Tuning a nanobody against a VOC family protein

The target was a VOC family protein from Actinomycetes bacterium: MKLSTTQVWVRDQEEALSFWIDKVGFEVKEDVTIAELGNFRWLTVGPKGDDGTTIVLMAVPGQPVMDDATKSAVESLVAKGFATGLFFTTDDAQGEYDRLSAAGVEVLDKPMQQPYGLDFGFRDPSGNHYRVAQRSPIT

The starting nanobody, numbered sequentially like the target, was: QVQLVESGGGLVQVGGSLRLSCVVSGSVTVIKRMGWYRQAPGKRREMVADIRRSGKTEYAGSVKGRFTISRDNAKKTSYLQMNNVKPEDTGVYYCRLESILDYWGQGTQVTVSS

Here is the predicted structure of the unmutated complex.
């Protein structure tokens, strides 16, 4: 068993797609609409040229999958940044921070030394929180 | 709805060449992974070749060096170039699109004659 896809909830799939492609610099990996599932759009993104694990940009479903109360609760948690976030690694955390900041991404902090390496956070338009880390060598 | 249509099958002589095509249509705009499988009479369906959107390929050992898979992302099409065909290459060739759902074409017959 291998992890092939991770999921984030997004408030709008086109908004999220524009963010990941135009600001983060990822590319579309899959875009399939499944009529049998009520026109569910399977939309995945990931780093350019990488065949590894992808992120599915998933709209919060309505009925019959979620009732209105459940859907609203999930949307509220996403907007507050309490949904599941993702952790990325890089060889150059300062470079990634500078690039994302210049692109207008909401960066949460300047790169800061942690026990596990240099890291920073950013948010997407839906409110999800992400961490990017440059690993320190173990000494 | 997603549809896969294979074409280019037929009769080919031992040592000859054949090119199969698979066109994907319907509610698919970006395809991660496309594959070709084959089934000989009385045998299980087996993988022949696989290509990712990056262009990375994988082949069954029995066809490596003789078959080449390629894709045209703009046309949503995969191609299987079959060179130096052998009698054991005879079978029905199926296009596969691997996504959250598994999509298959109806298949195209390839018959290798001596």
């Amino acid at each position: 068993m291998k992890l092939s896809t991770t999921q984030v909830w997004v408030r709008d799939q086109e908004e999220a797609l524009s963010f990941w492609i135009d600001k983060v610099g990822f590319e579309v990996k899959e875009d399939v609409t499944i009529a049998e599932l009520g026109n569910f759009r399977w939309l995945t993104v990931g780093p350019k040229g990488d065949d590894g694990t992808t992120i599915v940009l998933m709209a919060v479903p309505g009925q019959p999958v979620m009732d209105d109360a459940t859907k609203s609760a999930v949307e509220s948690l996403v907007a507050k940044g309490f949904a599941t976030g993702l952790f990325f690694t890089t060889d150059d955390a300062q470079g990634e921070y500078d690039r994302l900041s210049a692109a207008g991404v909401e960066v949460l902090d300047k790169p800061m030394q942690q026990p596990y390496g240099l890291d920073f956070g950013f948010r997407d338009p839906s409110g999800n929180h992400y961490r990017v880390a440059q690993r320190s060598p173990i000494t | 709805q997603v549809q896969l249509v294979e074409s280019g099958g037929g009769l080919v002589q031992v040592g000859g060449s054949l090119r199969l095509s698979c066109v994907v249509s319907g509610s698919v705009t970006v395809i991660k992974r496309m594959g070709w499988y084959r089934q000989a009479p009385g045998k299980r369906r087996e993988m022949v070749a696989d290509i990712r959107r990056s262009g990375k390929t994988e082949y069954a050992g029995s066809v490596k060096g003789r078959f080449t898979i390629s894709r045209d992302n703009a046309k949503k099409t995969s191609y299987l170039q079959m060179n130096n065909v052998k009698p054991e290459d005879t079978g029905v060739y199926y296009c596969r699109l691997e996504s959250i759902l598994d999509y298959w074409g109806q298949g195209t017959q390839v018959t290798v004659s001596s």

Every structure and every verdict on binding here came from prediction, not measurement.

The first mutant, S27->R in the binder's CDR1, ranked far worse than the starting design, the initial baseline. S27 had rested against target T33, with hydrogen bonds to its backbone. The arginine version could not be placed reliably, so a poor fit of the long, charged side chain was only a possible cause.

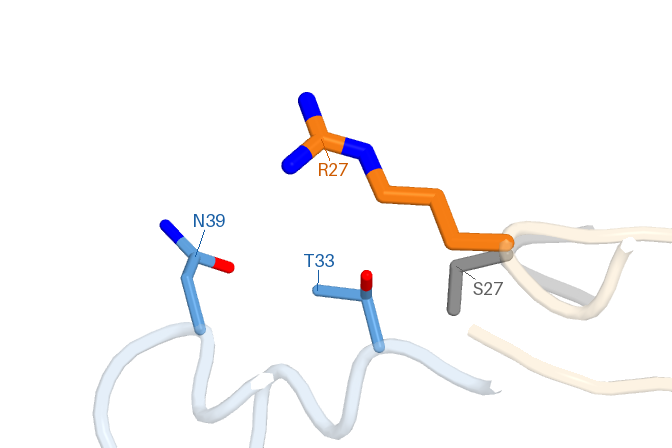
S27->R laid onto the earlier pose, with the old side chain gray, the new one orange, and target T33 and N39 blue. The close-ups each come from a single predicted structure, whose polar contacts are dashed; only those that persist from model to model count as bonds in the text.

With R53->K/S54->V in CDR2, predicted affinity decreased. Binder position 53 only grazed the target with either side chain, while valine replaced the hydrogen bond from S54 to target D51 with simple packing. A carboxylate probably favored a hydroxyl neighbor, though neither change was tested alone.

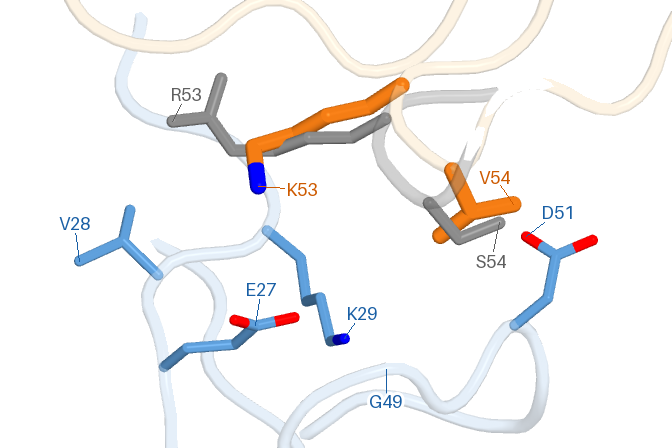
R53->K/S54->V with target E27, V28, K29 and D51.

V30->T/S54->Y was expected to be a weaker binder. Binder V30 had nestled against target V28, E30 and D31, and S54 had bonded to target D51. No trustworthy pose emerged to show whether threonine's polarity or tyrosine's bulk mattered more.

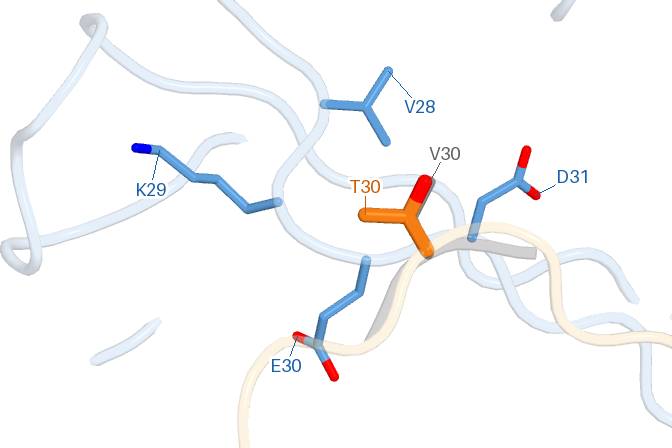
V30->T beside target V28, K29, E30 and D31.

The predicted effect of I31->L/R52->K was negative. Binder residue 31 still brushed target K29, and lysine lay against target D51 as arginine had. The contacts did not explain the loss.

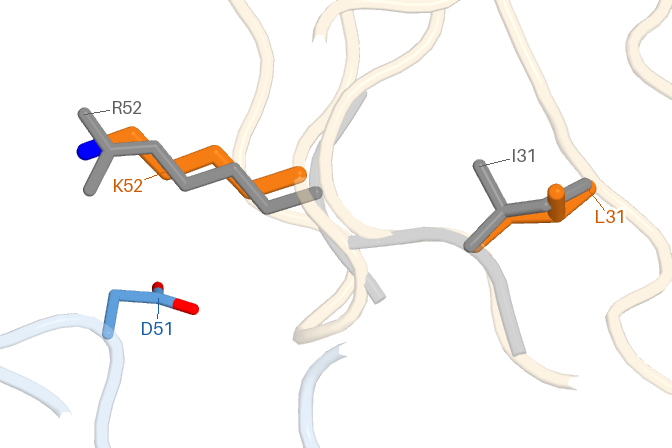
I31->L/R52->K with target D51.

K32->G in CDR1 increased predicted affinity and became the baseline. The lysine had leaned on target E30, whereas glycine made only glancing contact with target K29 and E30. Despite their opposite charges, the lysine had formed no salt bridge with E30. Removing it may have relieved crowding or let the loop bend more favorably.

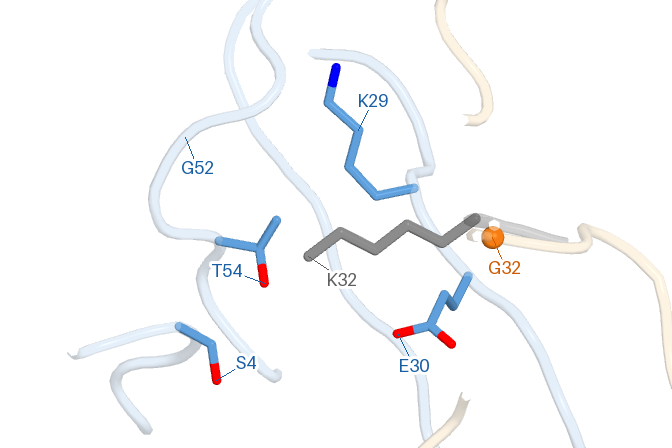
K32->G near target K29 and E30.

The modelled interface improved with K56->R/S99->T, and both changes joined G32 in the baseline. Binder residue 56 stayed at the fringe of target D51, and threonine kept serine's hydrogen bond to target E30. Further along CDR3, L101 now met target E36, while Y103 settled against target I34 and hydrogen-bonded to E36. Threonine's branched side chain may have steadied the loop, but the pairing left the credit unassigned.

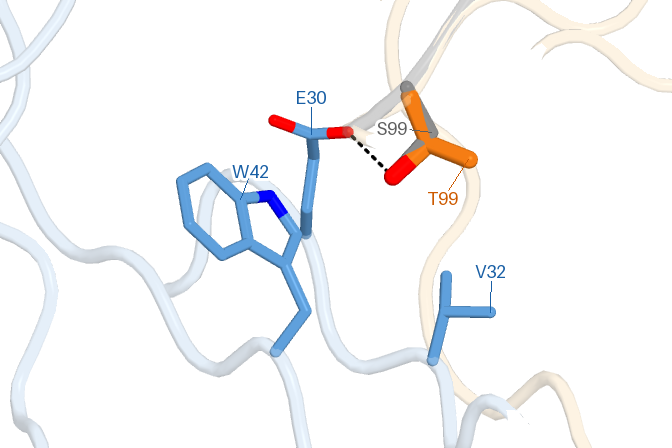
S99->T among target E30, V32 and W42.

S27->T/R52->Y ranked about level with the baseline and was not kept. Threonine, which also carries a hydroxyl, preserved the hydrogen bonds and packing with target T33. Tyrosine took over arginine's contact with target D51, suggesting that binder position 52 did not require a positive charge.

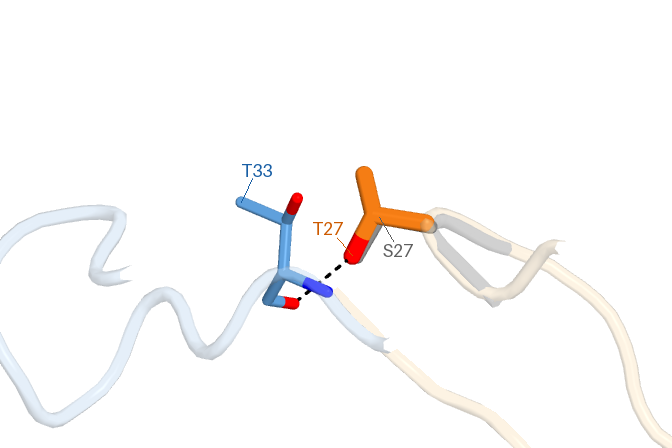
S27->T next to target T33.

For V30->I/I100->T, the predicted effect was strongly negative. Binder V30 had fitted against target V28, E30 and D31, and I100 against the hydrophobic target residues I34 and W42. Extra bulk at the former site or polarity at the latter could have been responsible, but the mutant's pose was too uncertain to tell.

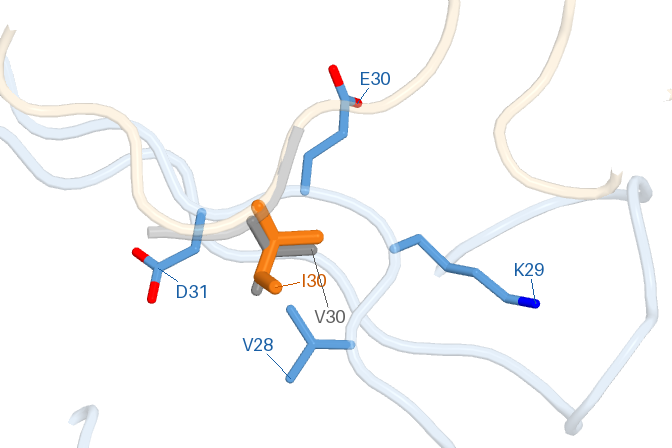
V30->I with target V28, K29, E30 and D31.

G32->P/R56->Y ranked far worse. Proline pressed against target E30 and V32, and binder R52 gained a salt bridge to target D51, which tyrosine 56 hardly reached. Meanwhile, binder Y103 left target I34. New contacts were thus no guarantee of a better design. Proline may have restricted a backbone that benefited from glycine's freedom, although the loss of R56 could also have contributed.

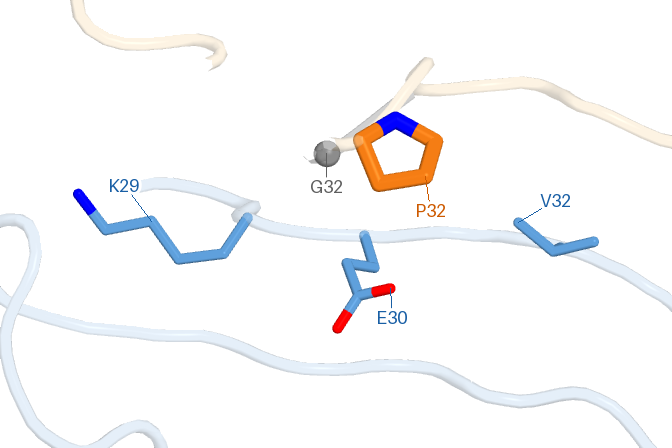
G32->P beside target K29, E30 and V32.

Predicted affinity decreased sharply with V30->G/E98->H. Glycine retained the backbone hydrogen bond to target D31 but had no side chain to cover target V28, E30 and D31. Binder T29 gained a hydrogen bond to D31, yet S27 lost one to target T33, and I100 and L101 parted from target I34 and E36, respectively. Since binder residue 98 remained peripheral, the missing valine was the likelier cause.

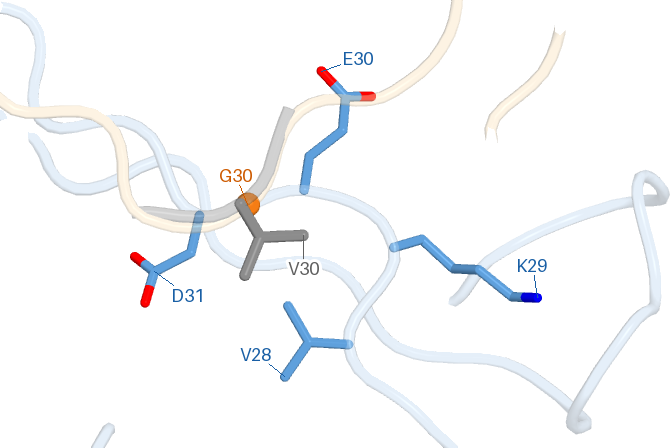
V30->G against target V28, K29, E30 and D31.

With I31->L/T99->S, the modelled interface deteriorated. Binder residue 31 still skimmed target K29, and serine still bonded to target E30. However, binder L101 lost target E36, and Y103 lost both I34 and E36. These same contacts had appeared when T99 was introduced, supporting the idea that its methyl group helped organize CDR3, though I31->L may have carried its own cost.

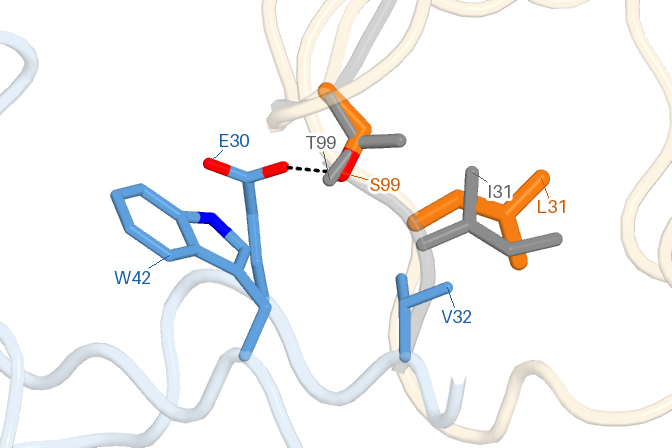
I31->L/T99->S with target E30, V32 and W42.

T99->G/Y103->F was expected to be a much weaker binder. Each change removed a hydroxyl and its hydrogen bond, from binder position 99 to target E30 and from position 103 to target E36. Packing also faded between binder residues 100 and 103 and target I34, and between binder L101 and E36. CDR3 appeared to have loosened as a whole.

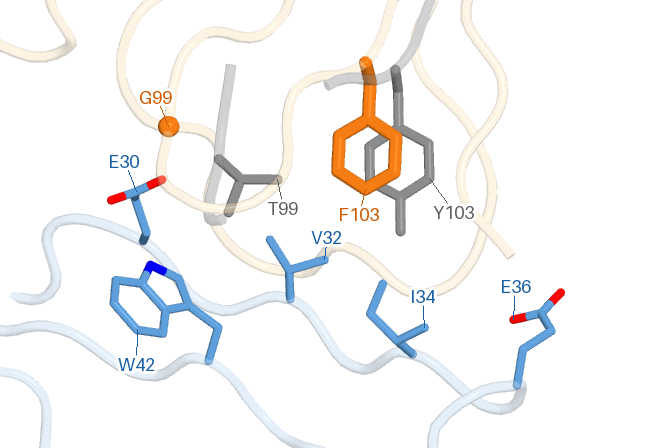
T99->G/Y103->F among target E30, V32, I34, E36 and W42.

S27->L/S54->G had a negative predicted effect. Leucine kept the main-chain pairing and packing with target T33 but lacked serine's additional hydrogen bond to that backbone. Glycine 54 gave up the bond to target D51 and found no lasting contact in its place. Either loss could have mattered.

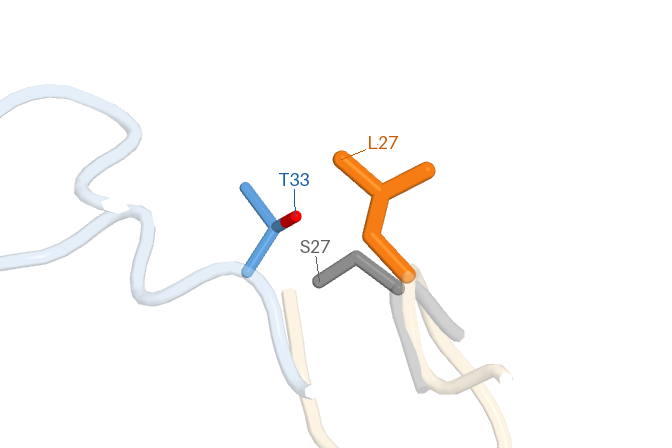
S27->L beside target T33.

S27->T/Y103->F left predicted affinity essentially unchanged, and the baseline stood. Threonine again preserved the contacts with target T33. Phenylalanine lost the hydrogen bond to target E36 and the packing against target I34, and binder L101 also slipped off E36. These contacts therefore seemed dispensable, pointing to T99->G as the main problem in T99->G/Y103->F.

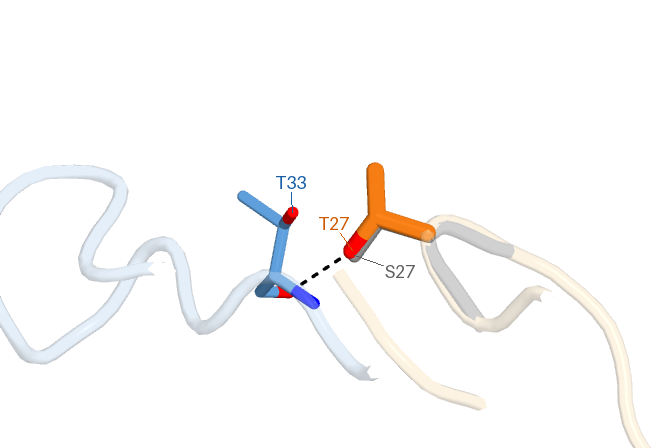
S27->T with target T33.

S27->G/I100->Y ranked better and became the baseline. Where isoleucine had reached target I34 and W42, tyrosine also covered L37 and F40. Binder L101 gained target L37 and R56 moved against target D51, while Y103 left I34. Glycine 27 kept only the main-chain hydrogen bond to target T33, so serine's other contacts were not essential. The aromatic ring plausibly filled the hydrophobic patch more fully, although its effect was not isolated.

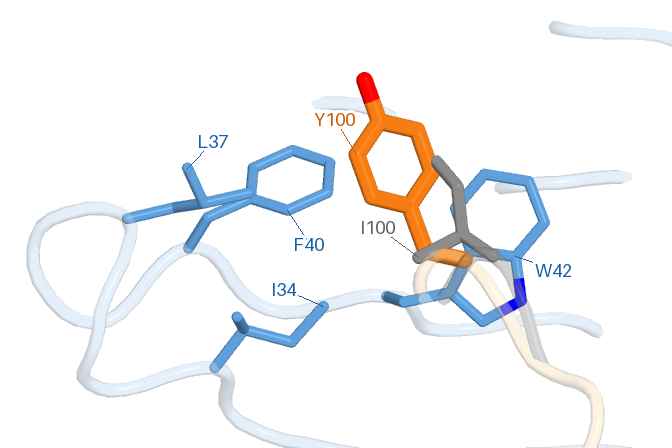
I100->Y among target I34, L37, F40 and W42.

The modelled interface deteriorated with I31->F/S54->A. Phenylalanine, like isoleucine, scarcely reached target K29. Alanine could not hydrogen-bond to target D51, and binder R56 lost its packing and salt bridge with that aspartate as well. Every mutant replacing S54 had ranked worse, which suggested a role for its hydroxyl, though another change was always present.

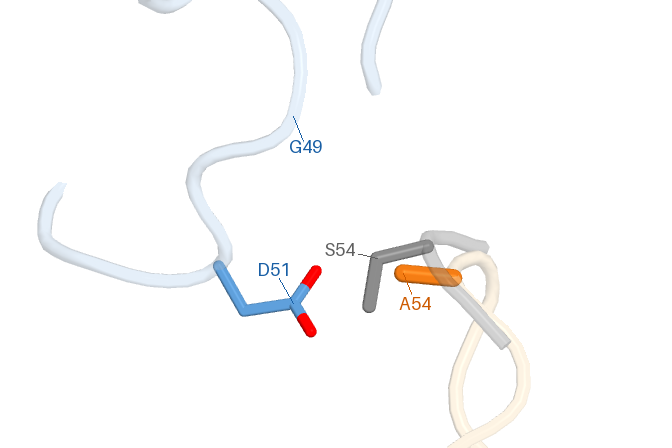
S54->A near target G49 and D51.

The best design overall carried S27->G/K32->G/K56->R/S99->T/I100->Y and ranked far better than the start, with a confidently predicted interface: QVQLVESGGGLVQVGGSLRLSCVVSGGVTVIGRMGWYRQAPGKRREMVADIRRSGRTEYAGSVKGRFTISRDNAKKTSYLQMNNVKPEDTGVYYCRLETYLDYWGQGTQVTVSS

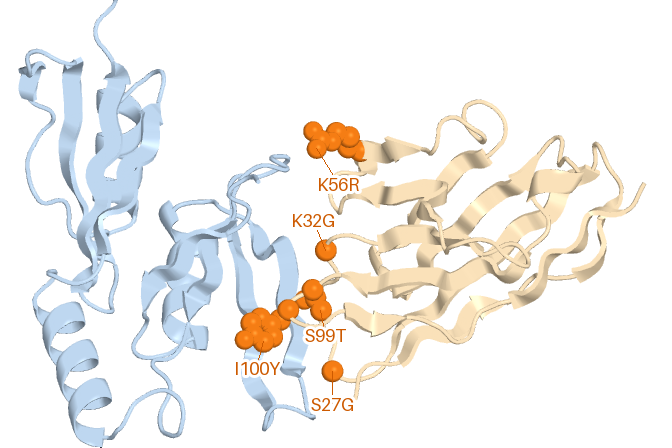
The whole final complex, with the target pale blue, the binder pale orange, and side chains that differ from the start as orange spheres.

The predictions favored a binder whose CDR1 paired with the target strand at D31 and T33 through the backbone of positions 27, 29 and 30. Valine appeared to suit position 30, since mutants with smaller, larger or more polar residues there all ranked worse, each alongside another change. Position 27 accepted glycine, serine or threonine, and position 32 did best with glycine.

In CDR2, the preferred arrangement placed the S54 hydroxyl and the R56 charge at target D51. In CDR3, it combined a threonine at 99, bonded to target E30, with an aromatic residue at 100 over target I34, L37, F40 and W42, flanked by the binder's hydrophobic L101. The hydroxyl of binder Y103 seemed optional. The predictions argued against arginine at binder position 27 and, less directly, against proline at 32, replacing I31, a small polar residue at 100, or removing the hydroxyls at 54 and 99.